Q: What chemical problem does this site on the bacterial Coenzyme PQQ synthesis protein D pose?

A: It combines an exposed strand edge, whose backbone offers hydrogen bonds, with greasy and aromatic side chains bordered by acidic ones. A binder must cover the nonpolar surface without stranding polar groups away from water. Every structure and outcome here is a model's prediction, not a laboratory measurement.

Q: The target sequence is: MEITQYLIKNDDVLFTSMGEDAVLLHVNRGDYYSLNKVGARLWILTDGSKSIADLAGLITEEFEITREAAEKDILELAEQLVSEGLVKVAESPEDDKPAEGSA

The starting minibinder, 85 residues long, is: SEERYRLGINKFSEENQPEDIKELHDLFREYKRLKKNSDDGDSDEELERIKRKIIEKLRRVFGRFFDDVDDDAWEELFDKIINAN

Co-folded model of the target and the binder:
Amino acid sequence: MEITQYLIKNDDVLFTSMGEDAVLLHVNRGDYYSLNKVGARLWILTDGSKSIADLAGLITEEFEITREAAEKDILELAEQLVSEGLVKVAESPEDDKPAEGSA
Amino acid sequence: SEERYRLGINKFSEENQPEDIKELHDLFREYKRLKKNSDDGDSDEELERIKRKIIEKLRRVFGRFFDDVDDDAWEELFDKIINAN
Repeated sequence: MEITQYLIKNDDVLFTSMGEDAVLLHVNRGDYYSLNKVGARLWILTDGSKSIADLAGLITEEFEITREAAEKDILELAEQLVSEGLVKVAESPEDDKPAEGSA
Repeated sequence: SEERYRLGINKFSEENQPEDIKELHDLFREYKRLKKNSDDGDSDEELERIKRKIIEKLRRVFGRFFDDVDDDAWEELFDKIINAN
């Protein structure tokens, strides 16, 4: 996994804020996950338009952590999210809302 | 500032916490079954009792990982799970 890659949320995962923390629910498996404050914020920021490098930059704006440490931590978490089927990896951002052709 | 967490994620499943998560799923199924079949006020008291039991279990399973979560957040979690399942 590379910091130039993108994270795409699985549509079958529901998010609930619990204060600054969060719970994820994988609807089909009935599995629950808790995210701490940094993880919950990362999940919110993951909208398909941001690479892992972009996410690390945003995290350093909100938390007292070096860019290098943020990139490492986000890569580690992202591998776990992929392993659990909570996100997928993409090589490019998701497009904005698709426009209808000549309609 | 907050200390960095190495993982930042914990998993709760029937496989790794069978007594807690299986019981939780059984309670959610019973709640949905009773709500679907509810015709009068007797079911409303039973539904409320099961909901309270579910919320108490949610607090026990997840609450130790969170700080200062208010009662409304637990009700929101309950509602999300019920409407998803």

What does the mutation G8Q do?

A: It is predicted to bind better. Binder position 8, in the loop before the strand, already pairs its backbone with target N36. Glutamine keeps that bond, adds another involving backbone and packs against N36, which plausibly steadies the approach to the strand. This candidate becomes the current lead.

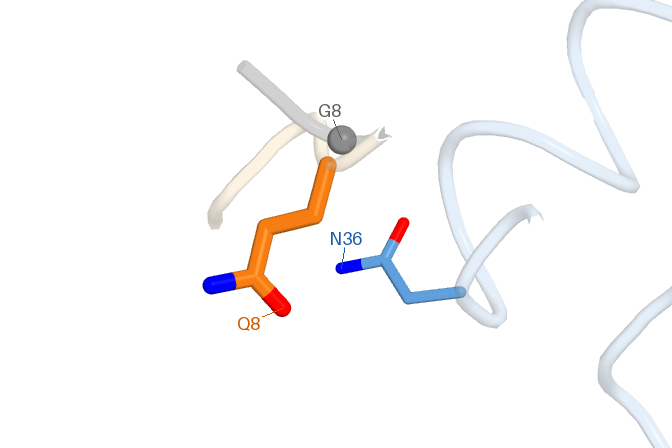
G8Q beside target N36, with the old side chain in gray, the new one in orange and target residues in blue. The close-ups each come from a single predicted structure, whose polar contacts are dashed; the text follows the consensus of the predictions, so the two can differ.

Q: And E56A?

A: The calculation shows no real preference. Neither side chain at this position in binder helix 2 keeps any contact with the target. The current lead stays.

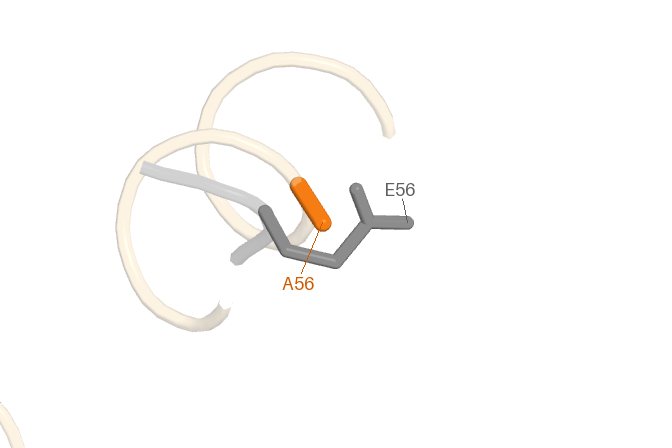
E56A, with no target residue near enough to draw.

Q: How does L77M fare?

A: Predicted binding is about the same, so it is not kept. In binder helix 3, the flexible methionine covers target T16, M18 and V23 as leucine does, and also reaches Y32. Meanwhile binder H25 loses touch with Y32, so gains and losses may cancel.

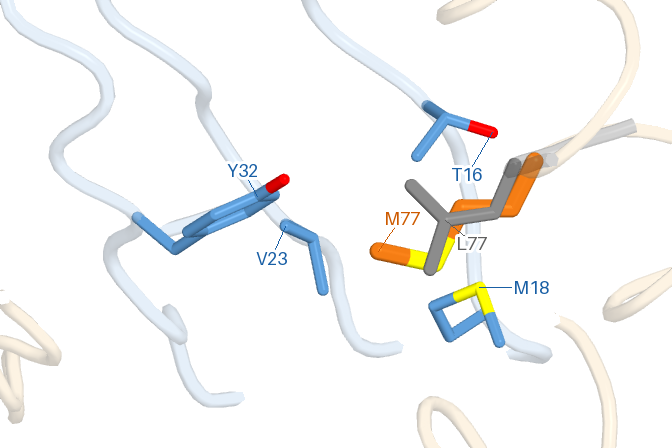
L77M with target T16, M18, V23 and Y32.

Q: What about I9L/N10T/K80Q?

A: The modelled interface deteriorates, and the candidate is dropped. On the binder strand, L9 stays on target Y33 and L35 but trades target L77 and Q80 for L81 and L86. T10 keeps the backbone pairing with target S34 but loses asparagine's additional hydrogen bond. In helix 3, binder Q80 gives up lysine's bond to the target F15 backbone. Any of these could contribute.

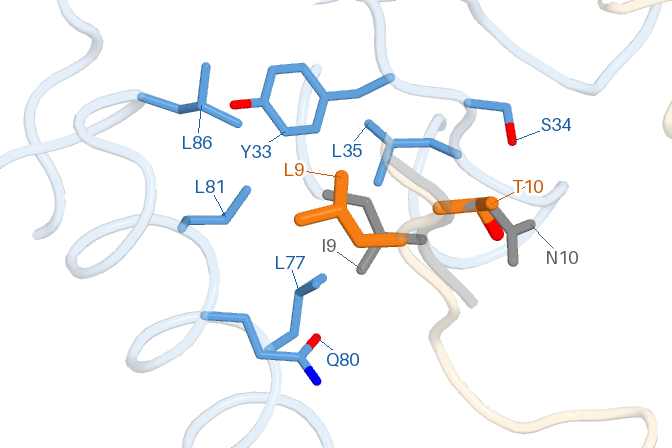
I9L and N10T with target Y33, S34, L35 and their neighbors.

Q: And R6K/I9L/N10T?

A: This too is predicted to bind worse and is set aside. In the binder's opening loop, K6 retains arginine's backbone hydrogen bond to target N36. L9 shifts much as before, and T10 again lacks the extra bond to target S34. Suspicion falls on the shared pair, I9L/N10T.

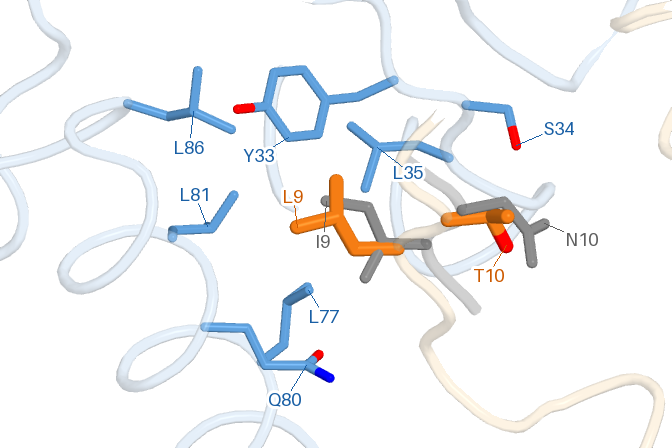
I9L and N10T near target S34, L35, L81 and L86.

Q: What happens with I9L/F28L/K80R?

A: The modelled interface holds about level, and the current lead stands. Position 28, in binder helix 1, only grazes target Y32 either way, while R80 swaps the bond to target F15 for packing on T16. L9 repeats its shift without an overall penalty, which suggests that N10T is the costly member of the earlier pair.

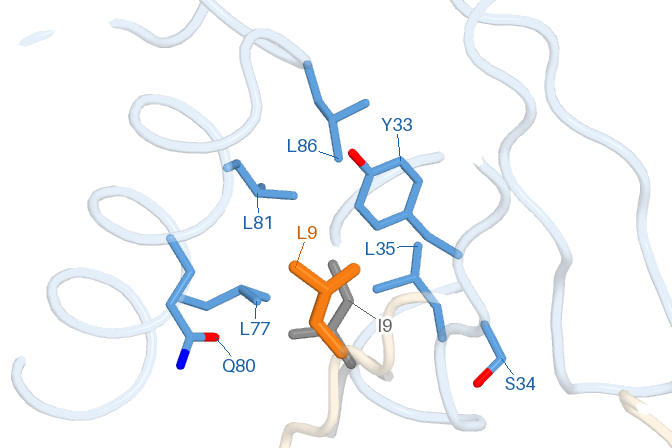
I9L with target Y33, L35, L81 and L86.

Q: How about E3S/I9M/W74Y?

A: It is neither favored nor disfavored by the calculation, and is not adopted. Near the binder's N terminus, S3 loses only a glancing contact with target E64. M9 keeps isoleucine's partners and adds target L81 and L86. In helix 3, Y74 rests on target M18 as tryptophan does, so either ring appears adequate.

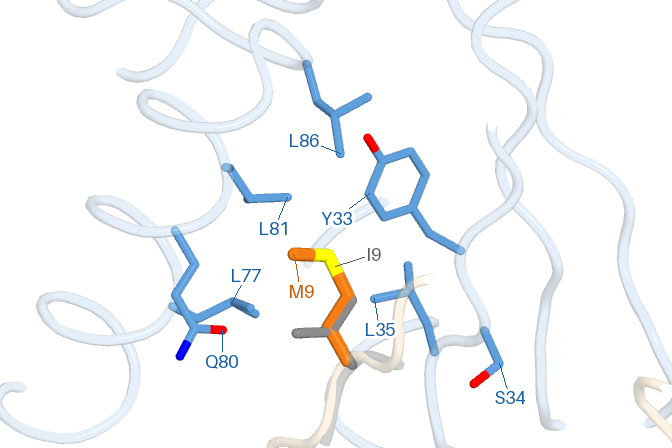
I9M with target Y33, L35, L77, Q80, L81 and L86.

Q: What comes of L7H/K11Y/V69Y?

A: It is strongly disfavored by the calculation and is discarded. In the current lead, binder loop residue L7 lies against target V38, D73, I74 and L77, strand residue K11 forms a salt bridge with target E84, and loop residue V69 touches target M18. The candidate cannot be placed reliably, so its contacts are unknown. Added polarity, lost charge or extra bulk could each matter.

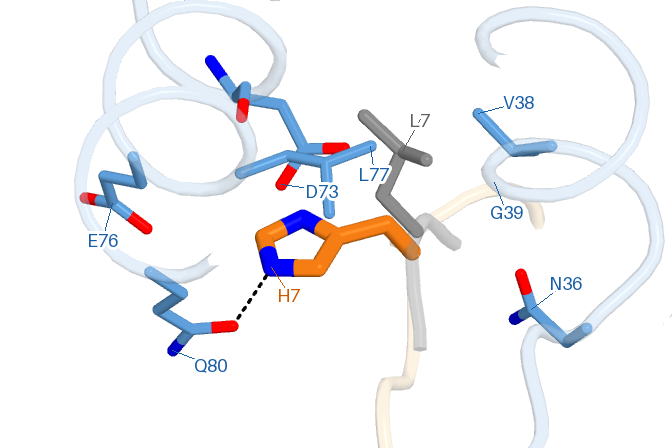
L7H with target V38, D73, L77 and nearby residues.

Q: And F65V/D67Q/I81V?

A: Predicted binding is worse, so the current lead is unchanged. Binder position 65, in helix 2, and loop position 67 only skim the target near D21, before and after. V81, in helix 3, still meets target L25 and Y32. The contacts don't explain the decline, though smaller side chains might loosen the binder's own core.

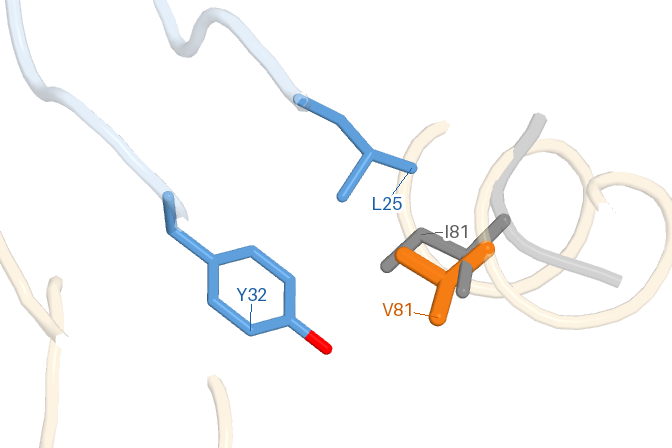
I81V with target L25 and Y32.

Q: What does I9F do?

A: The modelled interface is essentially unchanged, and the mutation is not kept. The ring retains isoleucine's partners and extends to target L81, E84 and L86, while binder K11 slips off target D31. This patch seems to accept varied hydrophobic shapes without rewarding size.

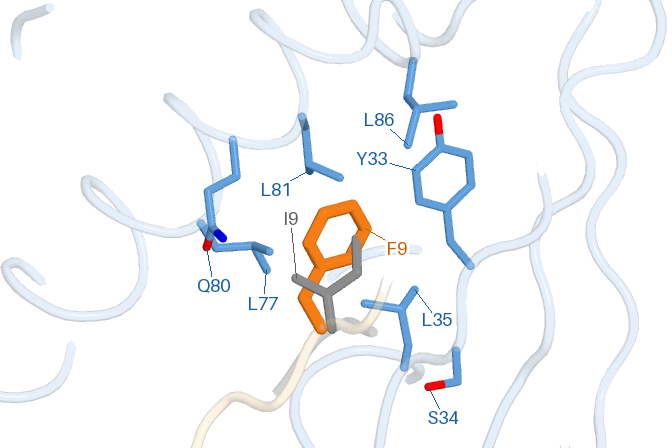
I9F with target Y33, L35, L77, L81 and L86.

Q: And N10Y?

A: That candidate is predicted to bind far worse and is dropped. The binder strand still pairs with the backbone of target S34, but asparagine's additional hydrogen bond disappears, and the ring finds no packing in return. Threonine loses the same bond, so a compact amide seems especially suited to this serine. Tyrosine's bulk may add to the cost.

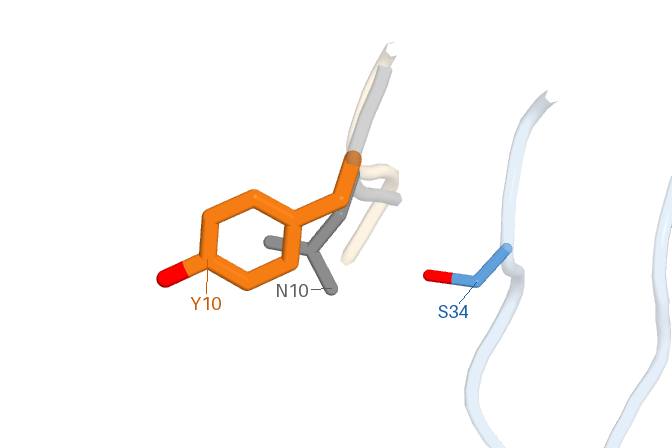
N10Y beside target S34.

Q: How does H25L fare?

A: The modelled interface deteriorates sharply, so histidine stays. From binder helix 1, H25 hydrogen-bonds to the target G30 backbone and to Y32, and packs on both. Leucine cannot form those bonds and holds no lasting contact. L77M loses the Y32 contacts without penalty, so the G30 bond is probably the important one.

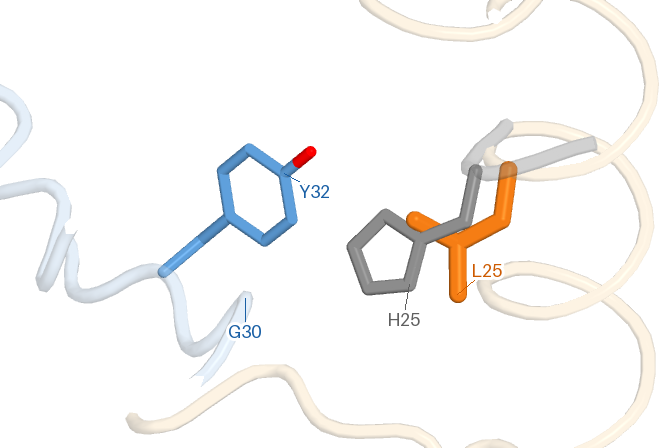
H25L with target G30 and Y32.

Q: What about S13T?

A: The calculation rates it about level, and it is not carried forward. Just past the binder strand, threonine's extra methyl turns a faint contact with target D31 into packing. Binder K11 loses D31 and binder I81 loses target Y32, perhaps offsetting that gain.

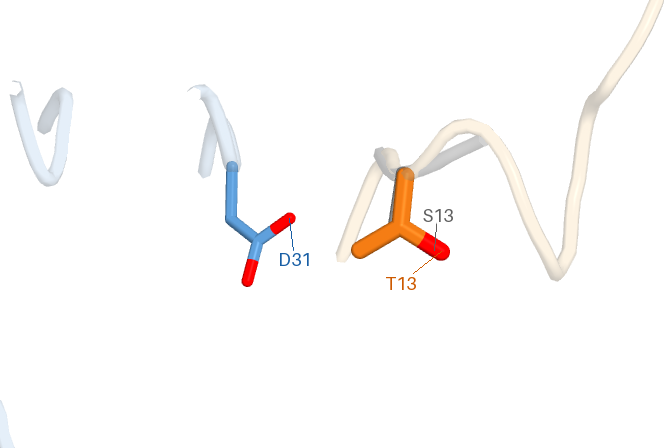
S13T beside target D31.

Q: And L24H/F28Q/F66Y?

A: It is predicted to bind much worse and is left behind. In binder helix 1, H24 and Q28 both gain hydrogen bonds to target Y32, while H25 loses its hold on that residue. Loop residue Y66 bonds to the target A22 backbone and stays on M18, D21 and V23, but gives up packing on A22 and S34. The new bonds may not repay burying polar groups, although no single mutation can be blamed.

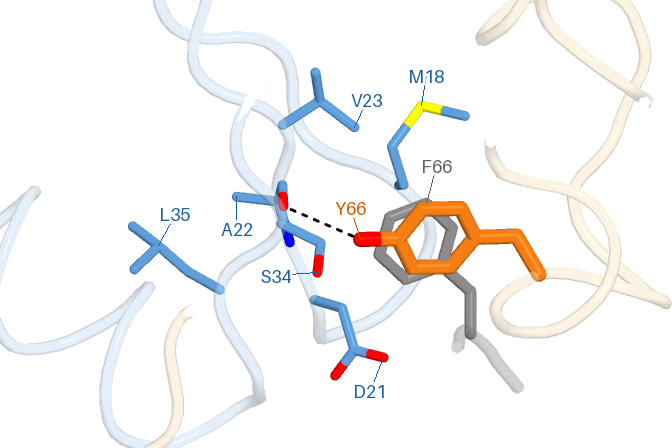
F66Y with target M18, D21, A22, V23 and S34.

Q: What happens with L7P/F28R/K80Q?

A: The modelled interface improves, and this becomes the current lead, with G8Q retained. Binder P7 keeps target V38, D73 and L77 but releases I74. R28 has no stable target contact, and binder Q80 packs on target T16 instead of bonding to F15. Elsewhere, binder Y5 gains packing on target E64 and binder D67 a backbone hydrogen bond to target D21, while H25 lets go of target Y32. Proline may stiffen the loop helpfully, but the credit belongs to the set.

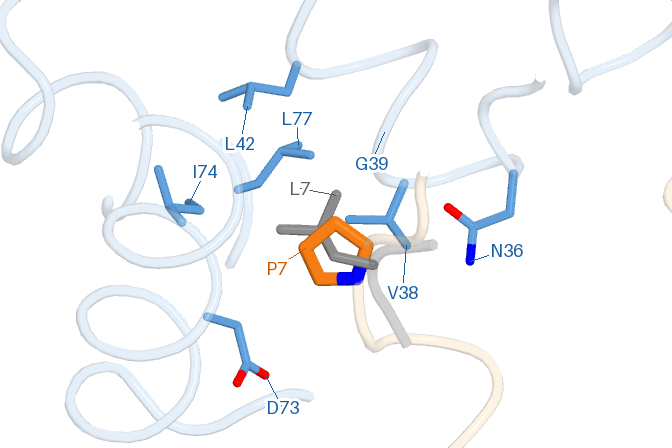
L7P with target V38, D73, I74 and L77.

Q: How does K11Y fare on that background?

A: It is disfavored by the calculation, so lysine stays. On the binder strand, tyrosine still packs on target D31 and Y33 and adds a hydrogen bond to D31, but the salt bridge with target E84 is gone. Positive charge seems more useful between these acidic residues. That may also be part of the larger decline with L7H/K11Y/V69Y.

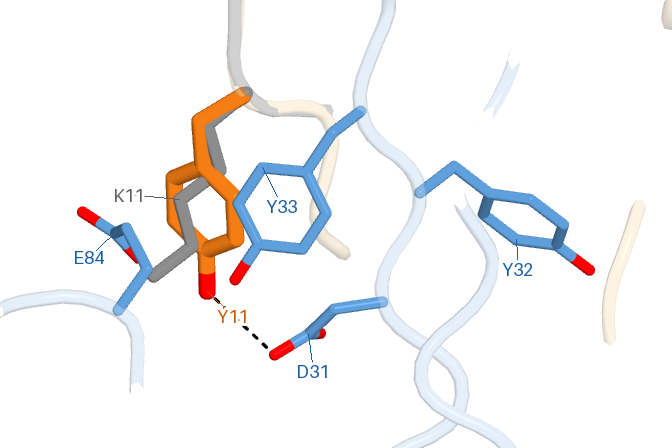
K11Y with target D31, Y32, Y33 and E84.

Q: And R6K/I9L/F12L?

A: Predicted binding is far worse, and the candidate is dropped. Binder K6 gains a salt bridge with target E76, and L9 makes its familiar shift. At the end of the binder strand, L12 keeps the backbone pairing and packing with target Y32 but loses phenylalanine's reach across Y33 and S34. Losing that broad ring is a plausible cause, though F12L is not tested alone.

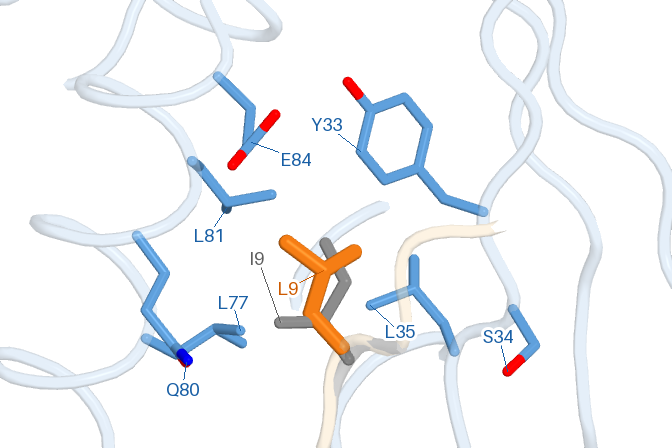
I9L with target Y33, L35, Q80 and L81.

Q: What does I9L do by itself?

A: It is predicted to bind about as well as the current lead, which stays. Leucine leaves target L77 and picks up L81 and L86, apparently an even hydrophobic trade. This points toward the accompanying mutations in the disfavored candidates that contain it.

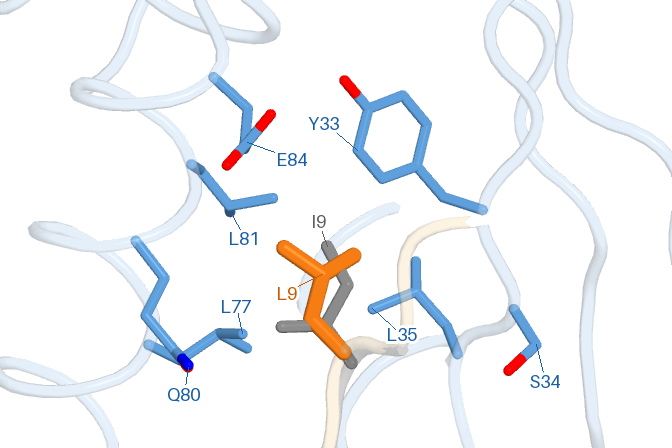
I9L with target Y33, L35, L77 and L81.

Q: What about Y5S/N10T/S13N?

A: The modelled interface deteriorates, and the set is not adopted. In the binder's opening loop, S5 touches target I65 in place of tyrosine's partners, F63 and E64. N13 only brushes target D31, as serine does. T10 again loses the extra bond to target S34, fitting the earlier pattern, though the missing tyrosine ring could also count.

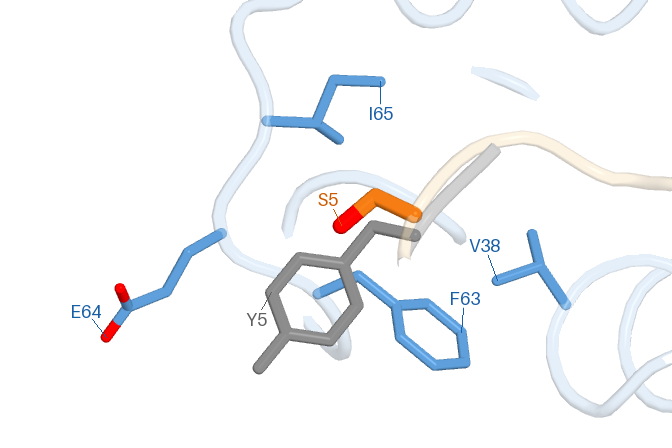
Y5S with target V38, F63, E64 and I65.

Q: Which design comes out best overall?

A: The one carrying L7P/G8Q/F28R/K80Q, which is predicted to bind better than the start and has a confidently modelled interface.

Its sequence is: SEERYRPQINKFSEENQPEDIKELHDLRREYKRLKKNSDDGDSDEELERIKRKIIEKLRRVFGRFFDDVDDDAWEELFDQIINAN

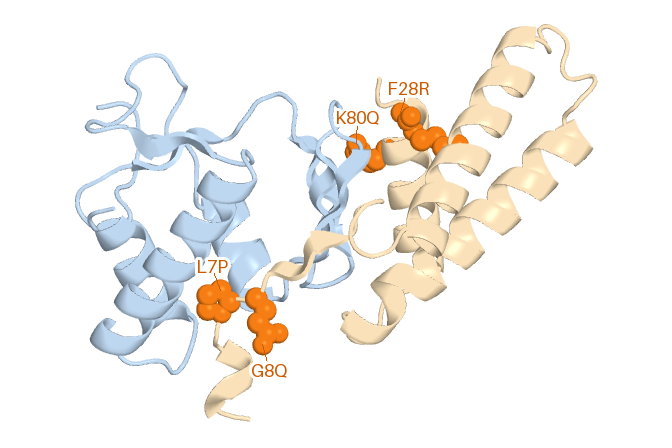
The final complex, with the target in pale blue, the binder in pale orange and side chains changed from the start as orange spheres.

Q: What does this target want from a binder?

A: The predictions favor backbone pairing from binder positions 8, 10 and 12 to target N36, S34 and Y32, supported by well-matched side chains. Single mutations argue for glutamine over glycine at 8, asparagine at 10 to bond with target S34, a positive charge at 11 for target E84, and histidine at 25 to bond with the target G30 backbone.

Position 9 appears to suit a hydrophobe of almost any tested shape, and binder position 77 takes leucine or methionine against target T16, M18 and V23. Combined mutations give weaker support to phenylalanine at binder positions 12 and 66, and to P7, R28 and Q80 as a group.

The calculations disfavor trading the polar anchors at 10, 11 and 25 for greasy or aromatic side chains. They also suggest caution about shrinking the binder's hydrophobic residues or crowding polar groups around target Y32, even when new hydrogen bonds appear.